Reading a nanobody's interface with a DUF732 protein

The starting design is a nanobody modelled against a DUF732 domain-containing protein from Mycolicibacterium rhodesiae, with all three CDR loops and some framework touching the target. These structures are computer models, so every effect on binding is a prediction and none is a measurement.

Target sequence: MVALVAVTAAGTAHADVDPTSYYDDLRSWGDFQVDASNENYFLSLASIVCNMENAGISGSDIGDYIARRESLTNRQGSRIQLSASIYICTQLHPNLLAPGH

Starting nanobody: QVQLQESGGGLVQAGSSLRLACAATGSFVEIFFMGWYRQAPGKQRGMVAIIFRNGRTKYADSVKGRFTISRDNAKNTVYLQMNSLKPEDTATYYCHALIVFESGDRDYSEDYWGQGTQVTVSS

Structure prediction before any mutation:
């Protein structure tokens, strides 16, 4: 399934979705075990983060929502939000996009 | 309580090189990504180069092959090596960082900007 925020619109030249870096970033926090059996689960959480960001919901509220929904710690929820934001939800962050004309 | 300090700007002739540095100081958990942005008079501020905490980099098309971003994690400093400078590279160059903080039982992030350093490239 492609429910990712991956951009299909013509003209968005540098919106890079990087799931491999997202999984590695989650592992690097030390709170998650991410492997082939659960990568799709974590990617589905990133999709939720991106949808909520697109709706204007704050990062802290997104993290709290993820934590409650998934019965994770608040720190885990915030870390999913942070990693997803920079590696999956990239087109929603102008500071990560190359300049347009 | 984070500060970004840029250095290394100046006036140079076209074809020359410059090296910018940006040091992050203060109390924080981690730097998520850092990068360089530039703004010429009458133009919008635009991304030049970014380095993520995993080492991946991004560049504006106009600087690919000429500029290189690198990082010294021990010093929380990023560098921008600017080669083959052109008059159109003239701008104020700003350092930016997305920085992670701990607050209670959560982490959060904030954007920080440096004060800017002038790069002027004469023909």
């Amino acid at each position: 399934m492609v429910a990712l925020v991956a951009v299909t619109a013509a003209g968005t030249a540098h919106a890079d979705v990087d799931p491999t870096s997202y999984y590695d970033d989650l592992r690097s926090w030390g709170d998650f075990q991410v492997d082939a059996s659960n990568e799709n689960y974590f990617l589905s959480l990133a999709s939720i983060v991106c949808n909520m960001e697109n709706a204007g919901i704050s990062g802290s509220d997104i993290g709290d929502y993820i934590a409650r929904r998934e019965s994770l710690t608040n720190r885990q929820g915030s870390r999913i939000q942070l990693s997803a934001s920079i590696y999956i939800c990239t087109q929603l962050h102008p500071n990560l996009l190359a300049p347009g004309h | 309580q984070v500060q970004l300090q840029e250095s290394g700007g100046g006036l140079v002739q076209a074809g020359s090189s410059l090296r910018l540095a940006c040091a992050a100081t203060g109390s924080f958990v981690e730097i998520f990504f850092m990068g360089w942005y530039r703004q010429a008079p009458g133009k919008q501020r635009g991304m030049v180069a970014i380095i993520f905490r995993n080492g991946r980099t991004k560049y504006a098309d106009s600087v690919k092959g000429r500029f290189t971003i690198s990082r010294d994690n021990a010093k929380n400093t990023v560098y921008l090596q600017m080669n083959s400078l052109k008059p159109e590279d003239t701008a104020t160059y700003y350092c930016h960082a997305l920085i992670v903080f701990e607050s209670g039982d959560r982490d959060y992030s904030e954007d920080y900007w440096g004060q800017g350093t002038q790069v002027t490239v004469s023909s």

Numbering is sequential along each chain, with no antibody scheme applied. In CDR1, Phe32 and Phe33 lie on a hydrophobic target surface formed by Trp29, Leu82, Ile86 and Leu96. CDR2 adds Phe52 to that surface and pairs Arg53 and Arg56 with the target's Asp25 and Asp18. CDR3 runs past target Asn74, Arg75 and Arg79, offering acidic side chains and backbone hydrogen bonds. Each step makes replacements in the running best, initially this design, and is compared with it.

Q: What happens with phenylalanine in place of Arg106 in CDR3?

A: The design ranks far worse, with no reliable pose. Arg106 forms a salt bridge with target Asp64 and rests against target Asn74. An uncharged ring cannot keep that bridge, which may matter in this setting.

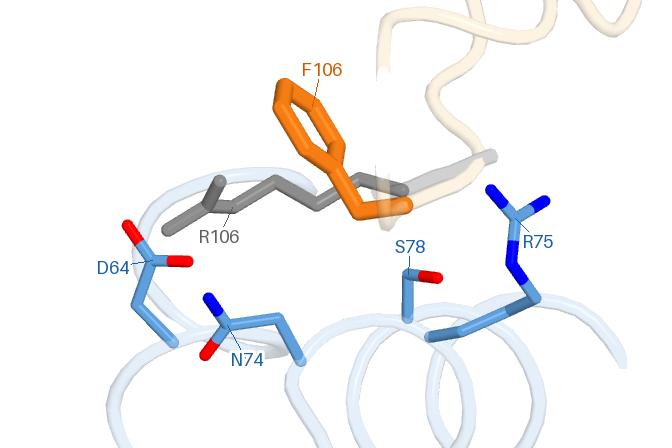
Phenylalanine in place of Arg106 near target Asp64, Asn74 and Arg75, with the old side chain gray, the new orange and the target's residues blue. In every panel, a dashed line is a polar contact in that particular model; the text counts only contacts that most of the models share.

Q: How about arginine in place of Lys58 in CDR2 and tyrosine in place of Asp107 in CDR3?

A: Computed binding goes down sharply, and the pose is uncertain. Lys58 hydrogen-bonds to the backbone of target Leu96, while Asp107 pairs with target Arg75 and Arg79. Losing the acid is a plausible cause, though either replacement could contribute.

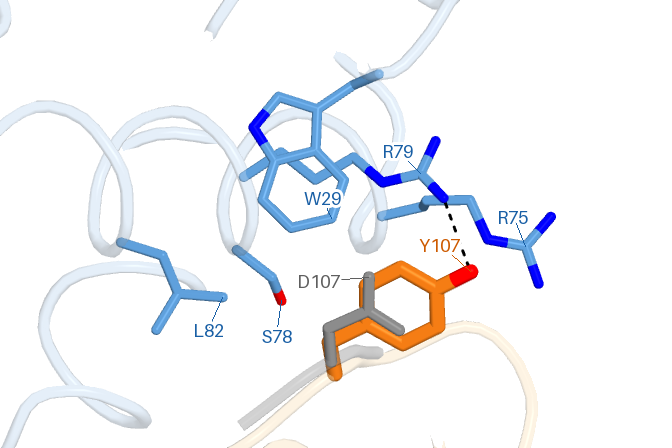
Tyrosine in place of Asp107, with target Arg75, Ser78 and Arg79.

Q: And tyrosine in place of Phe52 with leucine in place of Arg56, both in CDR2?

A: This ranks far worse and cannot be placed with confidence. Phe52 sits against target Ile86, Tyr87 and Leu96. Tyrosine keeps the ring, whereas leucine cannot reproduce Arg56's salt bridge to target Asp18, making it the likelier culprit.

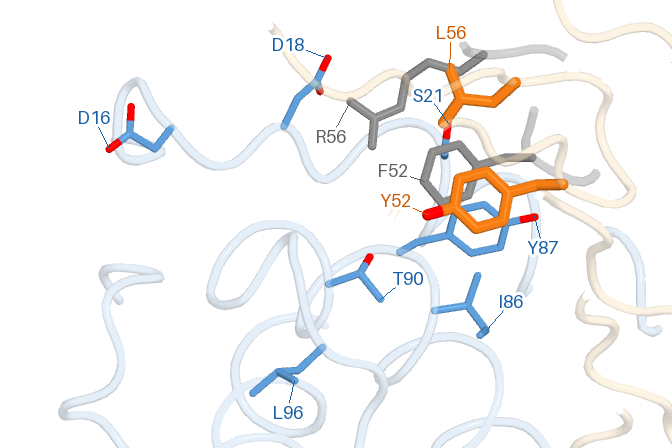
Tyrosine in place of Phe52 and leucine in place of Arg56, with target Asp18, Ile86 and Tyr87.

Q: What about arginine in place of Glu30 in CDR1, tyrosine in place of Phe52 and asparagine in place of Arg53?

A: The ranking is about level, so the starting design stays. The pose shifts, and Arg30, where glutamate had no lasting contact, takes over Arg53's role: a salt bridge to target Asp25, a hydrogen bond to Ser28 and packing against Trp29. Asn53 only grazes target Tyr87, and Tyr52 keeps target Ile86 and Tyr87 but leaves Leu96.

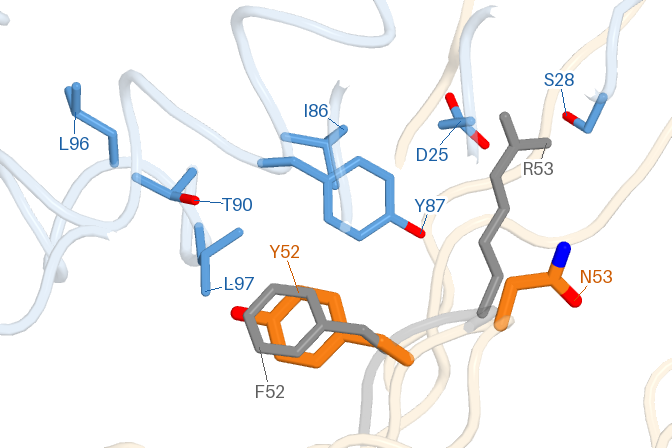
Tyrosine in place of Phe52 and asparagine in place of Arg53, with target Asp25, Ser28, Ile86 and Tyr87.

Q: What follows from serine in place of Val100 and leucine in place of Arg106, both in CDR3?

A: The nanobody is predicted to bind far more weakly, with no dependable pose. Serine is a small, polar substitute for a valine lying against target Trp29, and leucine has no charge for target Asp64. Either loss could be responsible.

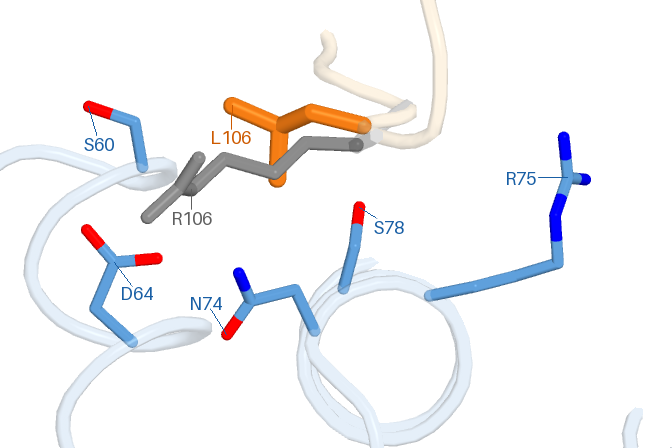
Leucine in place of Arg106, with target Asp64, Asn74 and Arg75.

Q: How does the design fare with leucine in place of Phe33, methionine in place of Phe52 and serine in place of Arg106?

A: It ranks far worse, and its placement is unclear. The rings covering target Ile86 and Leu96 are removed along with the charge facing target Asp64, so their effects cannot be separated.

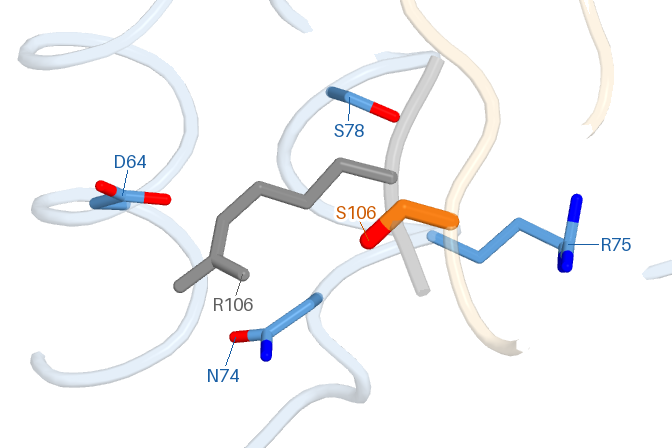
Serine in place of Arg106, with target Asp64, Asn74 and Arg75.

Q: What about arginine in place of Glu30, tyrosine in place of Phe52 and phenylalanine in place of Arg106?

A: Computed binding goes up, and this becomes the running best. In a shifted pose, Arg30 engages target Asp25, Ser28 and Trp29, while Tyr52 lies against target Ile86 and Tyr87. Phe106 keeps only the backbone hydrogen bond to target Arg75, so the Asp64 bridge is dispensable here. The binder's Arg45 and Trp113 reach target Pro99, while its Tyr37 leaves target Asn95. No single replacement can be credited, but Phe106, damaging alone, is acceptable in this company.

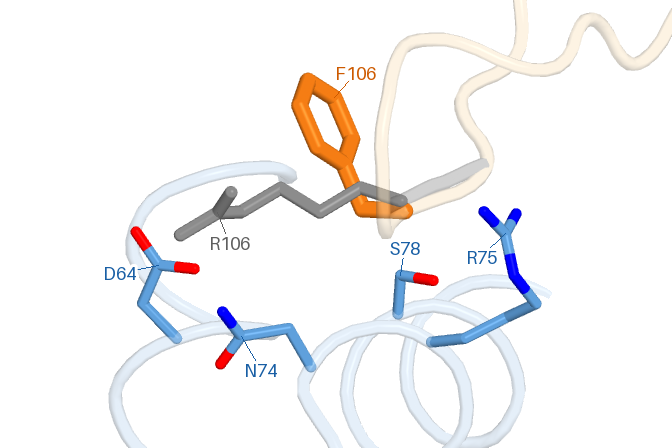
Phenylalanine in place of Arg106, with target Asp64, Asn74 and Arg75.

Q: Now what of alanine in place of Arg30, with valine in place of Ile50 and proline in place of Arg56 in CDR2?

A: The result ranks far worse and lacks a trustworthy pose. Ile50 has no lasting contact to lose, but the arginines pair with target Asp25 and Asp18. Removing both charges probably hurts, and proline may also distort the loop.

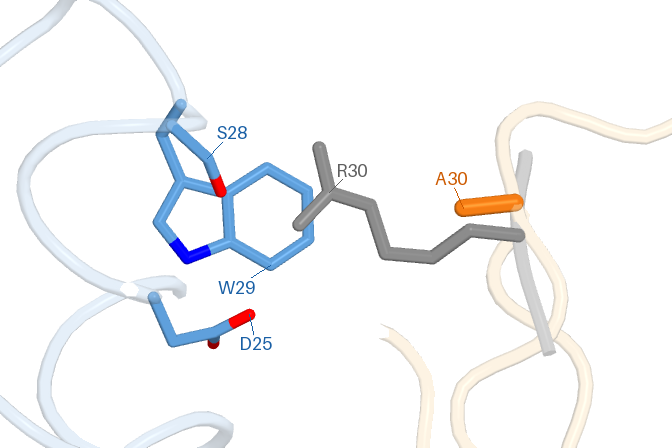
Alanine in place of Arg30, with target Asp25, Ser28 and Trp29.

Q: What happens with methionine in place of Phe32, tryptophan in place of Asn54 in CDR2 and tyrosine in place of Arg56?

A: The design is predicted to bind more weakly. Met32 retains the packing against target Trp29, Leu82 and Ile86. Trp54 trades a hydrogen bond with target Ser21 for one with Asp25 and broad packing nearby. Tyr56 loses target Asp18, and the binder's Lys58 loses its salt bridge to target Asp16. The added surface may not repay those lost charge pairs.

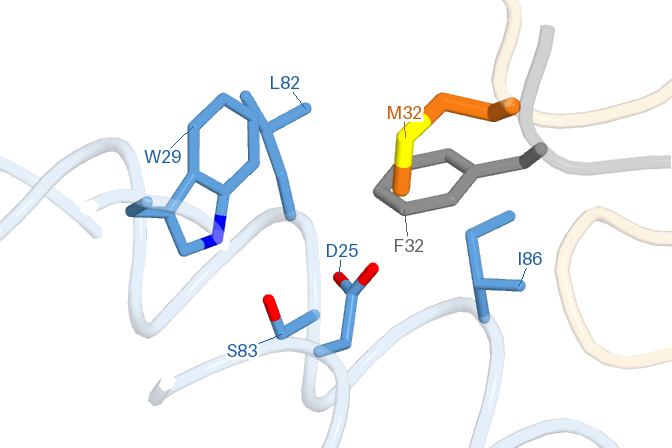
Methionine in place of Phe32, with target Trp29, Leu82 and Ile86.

Q: And tyrosine in place of Arg30, alone?

A: Computed binding goes down steeply. The ring still meets target Trp29 but drops the bonds to Asp25 and Ser28. The binder's Arg53 picks these up without rescuing the design, suggesting that this pose is best served by a positive charge at position 30 itself.

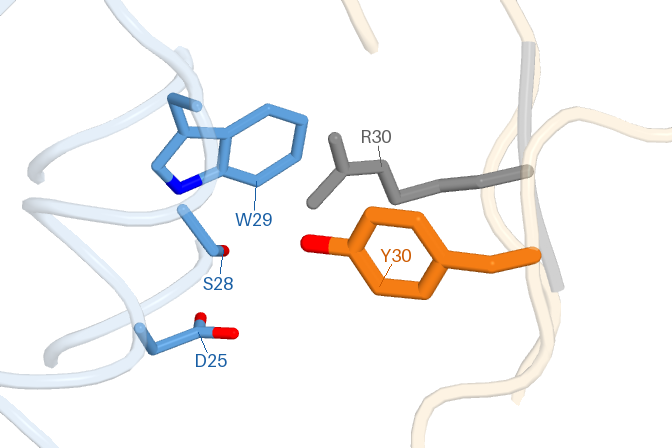
Tyrosine in place of Arg30, with target Asp25, Ser28 and Trp29.

Q: How about leucine in place of Ile50 and tyrosine in place of Asp105 in CDR3?

A: This ranks worse. Neither residue at position 50 holds a lasting contact. Tyr105 keeps the backbone bond to target Arg75 but loses aspartate's hydrogen bond and packing with target Asn74, which may prefer a short polar partner. The pose also moves, giving up packing with target Pro99.

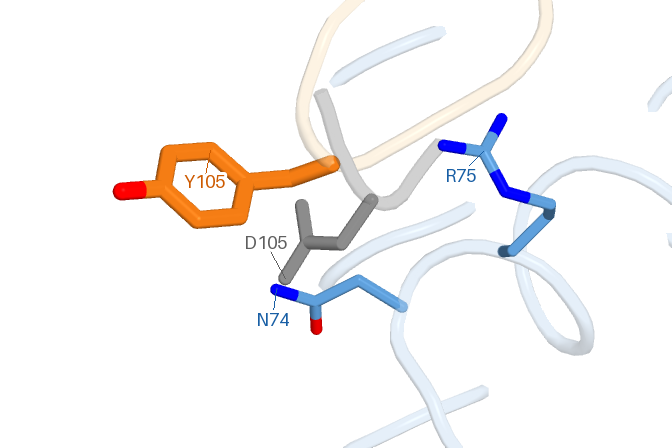
Tyrosine in place of Asp105, with target Asn74 and Arg75.

Q: What comes of tyrosine in place of His96 and isoleucine in place of Glu102, both in CDR3?

A: Weaker binding is predicted. Tyr96 merely brushes target Leu96, where histidine had no stable contact. Ile102 hardly reaches target Arg75, with which glutamate formed a salt bridge. That lost pairing is the most visible explanation, though it is not tested alone.

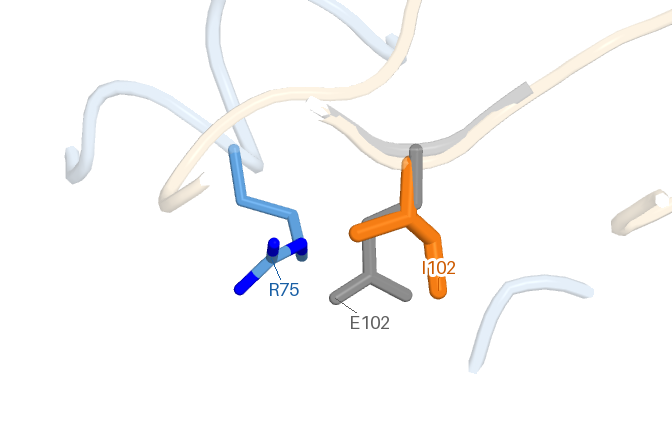
Isoleucine in place of Glu102, with target Arg75.

Q: What about glutamine in place of Arg30 and proline in place of Tyr108 in CDR3?

A: The design ranks far worse, and no convincing pose emerges. Glutamine can hydrogen-bond but lacks the charge for target Asp25. Tyr108 only skims target Leu82, yet proline there could reshape the backbone next to the binder's Asp107.

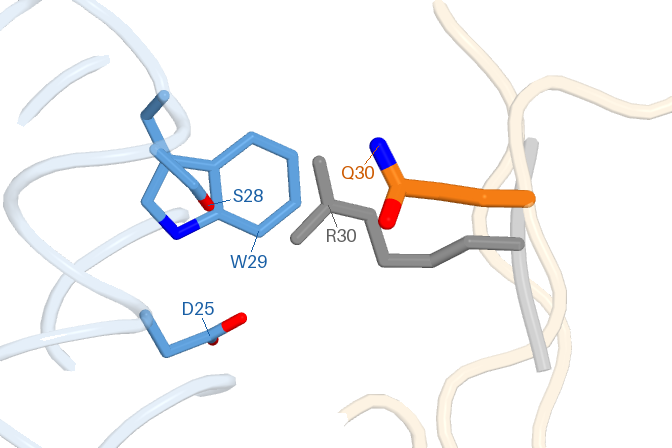
Glutamine in place of Arg30, with target Asp25, Ser28 and Trp29.

Q: What does tyrosine in place of Gly104 in CDR3 do?

A: Computed binding is essentially unchanged, and the running best stands. The hydrogen bond to target Arg75 survives, since it comes from the backbone. The binder's Ser103 adds another as Glu102 loses its salt bridge to that arginine, perhaps an even trade.

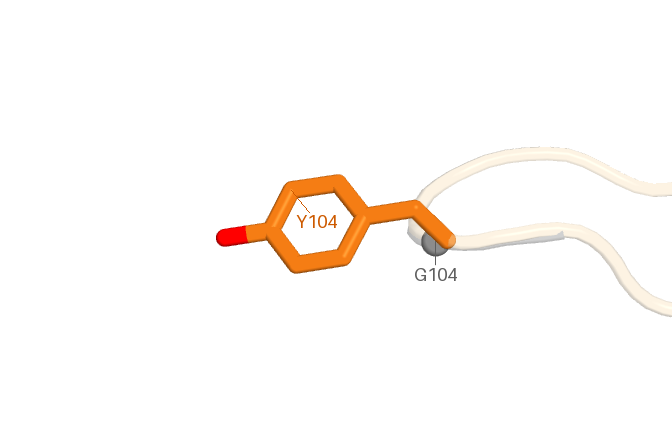
Tyrosine in place of Gly104, with no target residue near enough to be drawn.

Q: And alanine in place of Val29 in CDR1 with threonine in place of Asp107?

A: Much weaker binding is predicted. Ala29 loses a faint touch on target Trp29. Thr107 packs against target Trp29, Arg79 and Leu82 and hydrogen-bonds to Arg79, but aspartate's salt bridges to Arg75 and Arg79 are gone. The binder's Asp105 also releases target Asn74. Although Glu102 now pairs with target Arg79, these arginines appear to favor an acid at position 107.

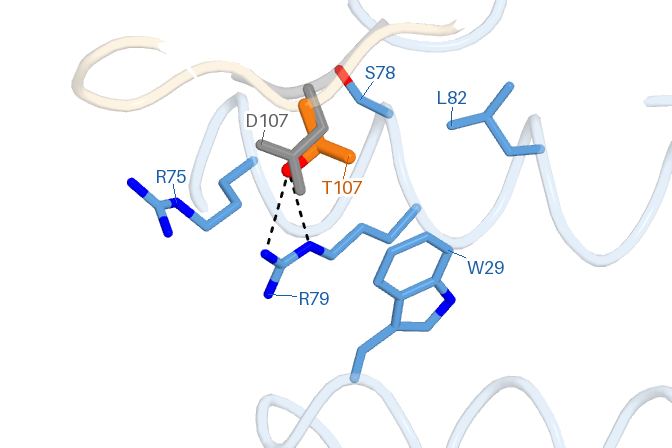
Threonine in place of Asp107, with target Arg75, Arg79 and Leu82.

Q: What happens with glycine in place of Tyr108 and valine in place of Asp111, both in CDR3?

A: This ranks far worse. Both original residues have only glancing contacts. Val111 now lies against target Leu96, but the pose shifts, parting the binder's Tyr52 from target Ile86 and its Lys58 from target Asp16. The original pair may help hold the loop's shape.

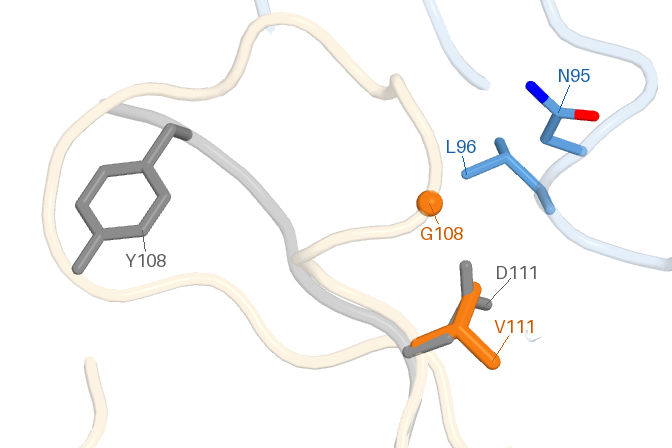
Valine in place of Asp111 and glycine in place of Tyr108, with target Asn95 and Leu96 and the old binder overlaid on the new pose.

Q: How does methionine in place of Phe32 fare alone?

A: The design is predicted to bind more tightly and becomes the running best. Met32 keeps target Trp29 but gives up Leu82 and Ile86. Meanwhile the binder's Val100 reaches target Leu82, and its Tyr37 and His96 reach target Leu96. A flexible side chain may let its neighbors settle closer. This also points to the replacements at 54 and 56 as the problem in the earlier step containing Met32.

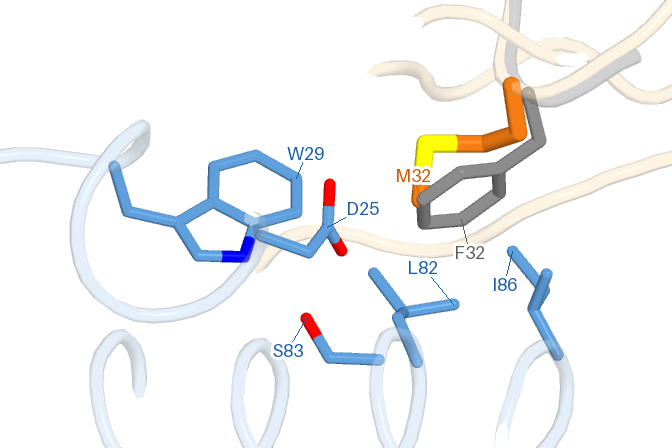
Methionine in place of Phe32, with target Trp29, Leu82 and Ile86.

Q: What about isoleucine in place of Val29 and proline in place of Ser109 in CDR3?

A: Computed binding goes down a long way. Ile29 loses the slight contact with target Trp29, Pro109 packs more fully than serine against target Leu82, and the binder's His96 leaves target Leu96. These small changes do not explain so large a drop.

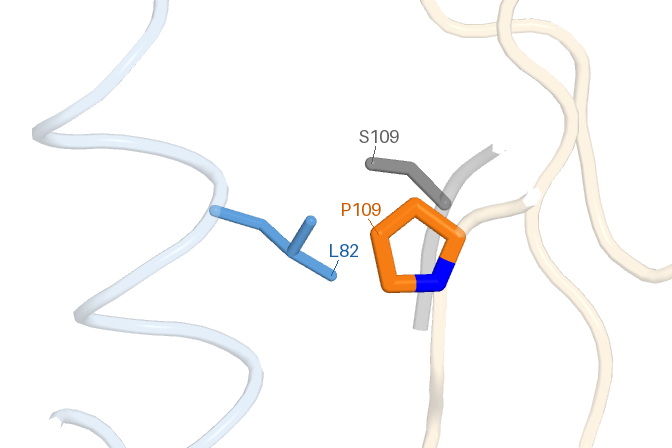
Proline in place of Ser109, with target Leu82.

Q: And tyrosine in place of Phe28 in CDR1 with glutamine in place of Met32?

A: This ranks better and is carried forward. Position 28 makes no lasting contact either way. Gln32 lies against target Ile86 instead of Trp29, while the binder's Tyr52 and Leu98 leave Ile86. The contacts offer no clear reason for the gain, and either replacement could supply it.

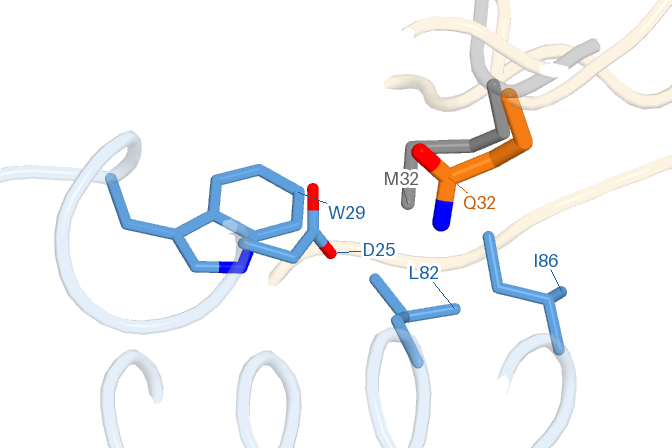
Glutamine in place of Met32, with target Trp29, Leu82 and Ile86.

That design is the overall best. It ranks far better than the start and has a confidently predicted interface, carrying Tyr28, Arg30, Gln32, Tyr52 and Phe106.

Final nanobody: QVQLQESGGGLVQAGSSLRLACAATGSYVRIQFMGWYRQAPGKQRGMVAIIYRNGRTKYADSVKGRFTISRDNAKNTVYLQMNSLKPEDTATYYCHALIVFESGDFDYSEDYWGQGTQVTVSS

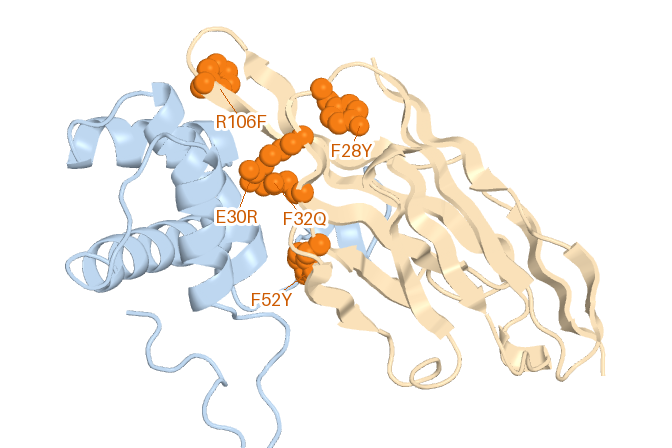
The whole final complex, with the target pale blue, the binder pale orange and side chains differing from the start as orange spheres.

The predictions favor a binder that matches the target's charges on both sides of a hydrophobic patch. The clearest preference is arginine at binder position 30, facing target Asp25, Ser28 and Trp29. Arg56 and Lys58 supply positive charge for target Asp18 and Asp16. In CDR3, acidic Glu102 and Asp107 suit target Arg75 and Arg79, while Asp105 offers a short polar partner for target Asn74. Between these regions, the binder's Phe33, Tyr37, Ile50, Tyr52 and Val100 provide aromatic or aliphatic cover for target Trp29, Leu82, Ile86, Tyr87 and Leu96. Position 32 is predicted to do better with a flexible side chain than with phenylalanine, and position 104 tolerates bulk.

The predictions generally discourage trading the retained charge pairs for extra packing. They also disfavor designs with proline or glycine at 108, proline at 109 or a changed Val29, although those replacements, like most here, appear only in combinations.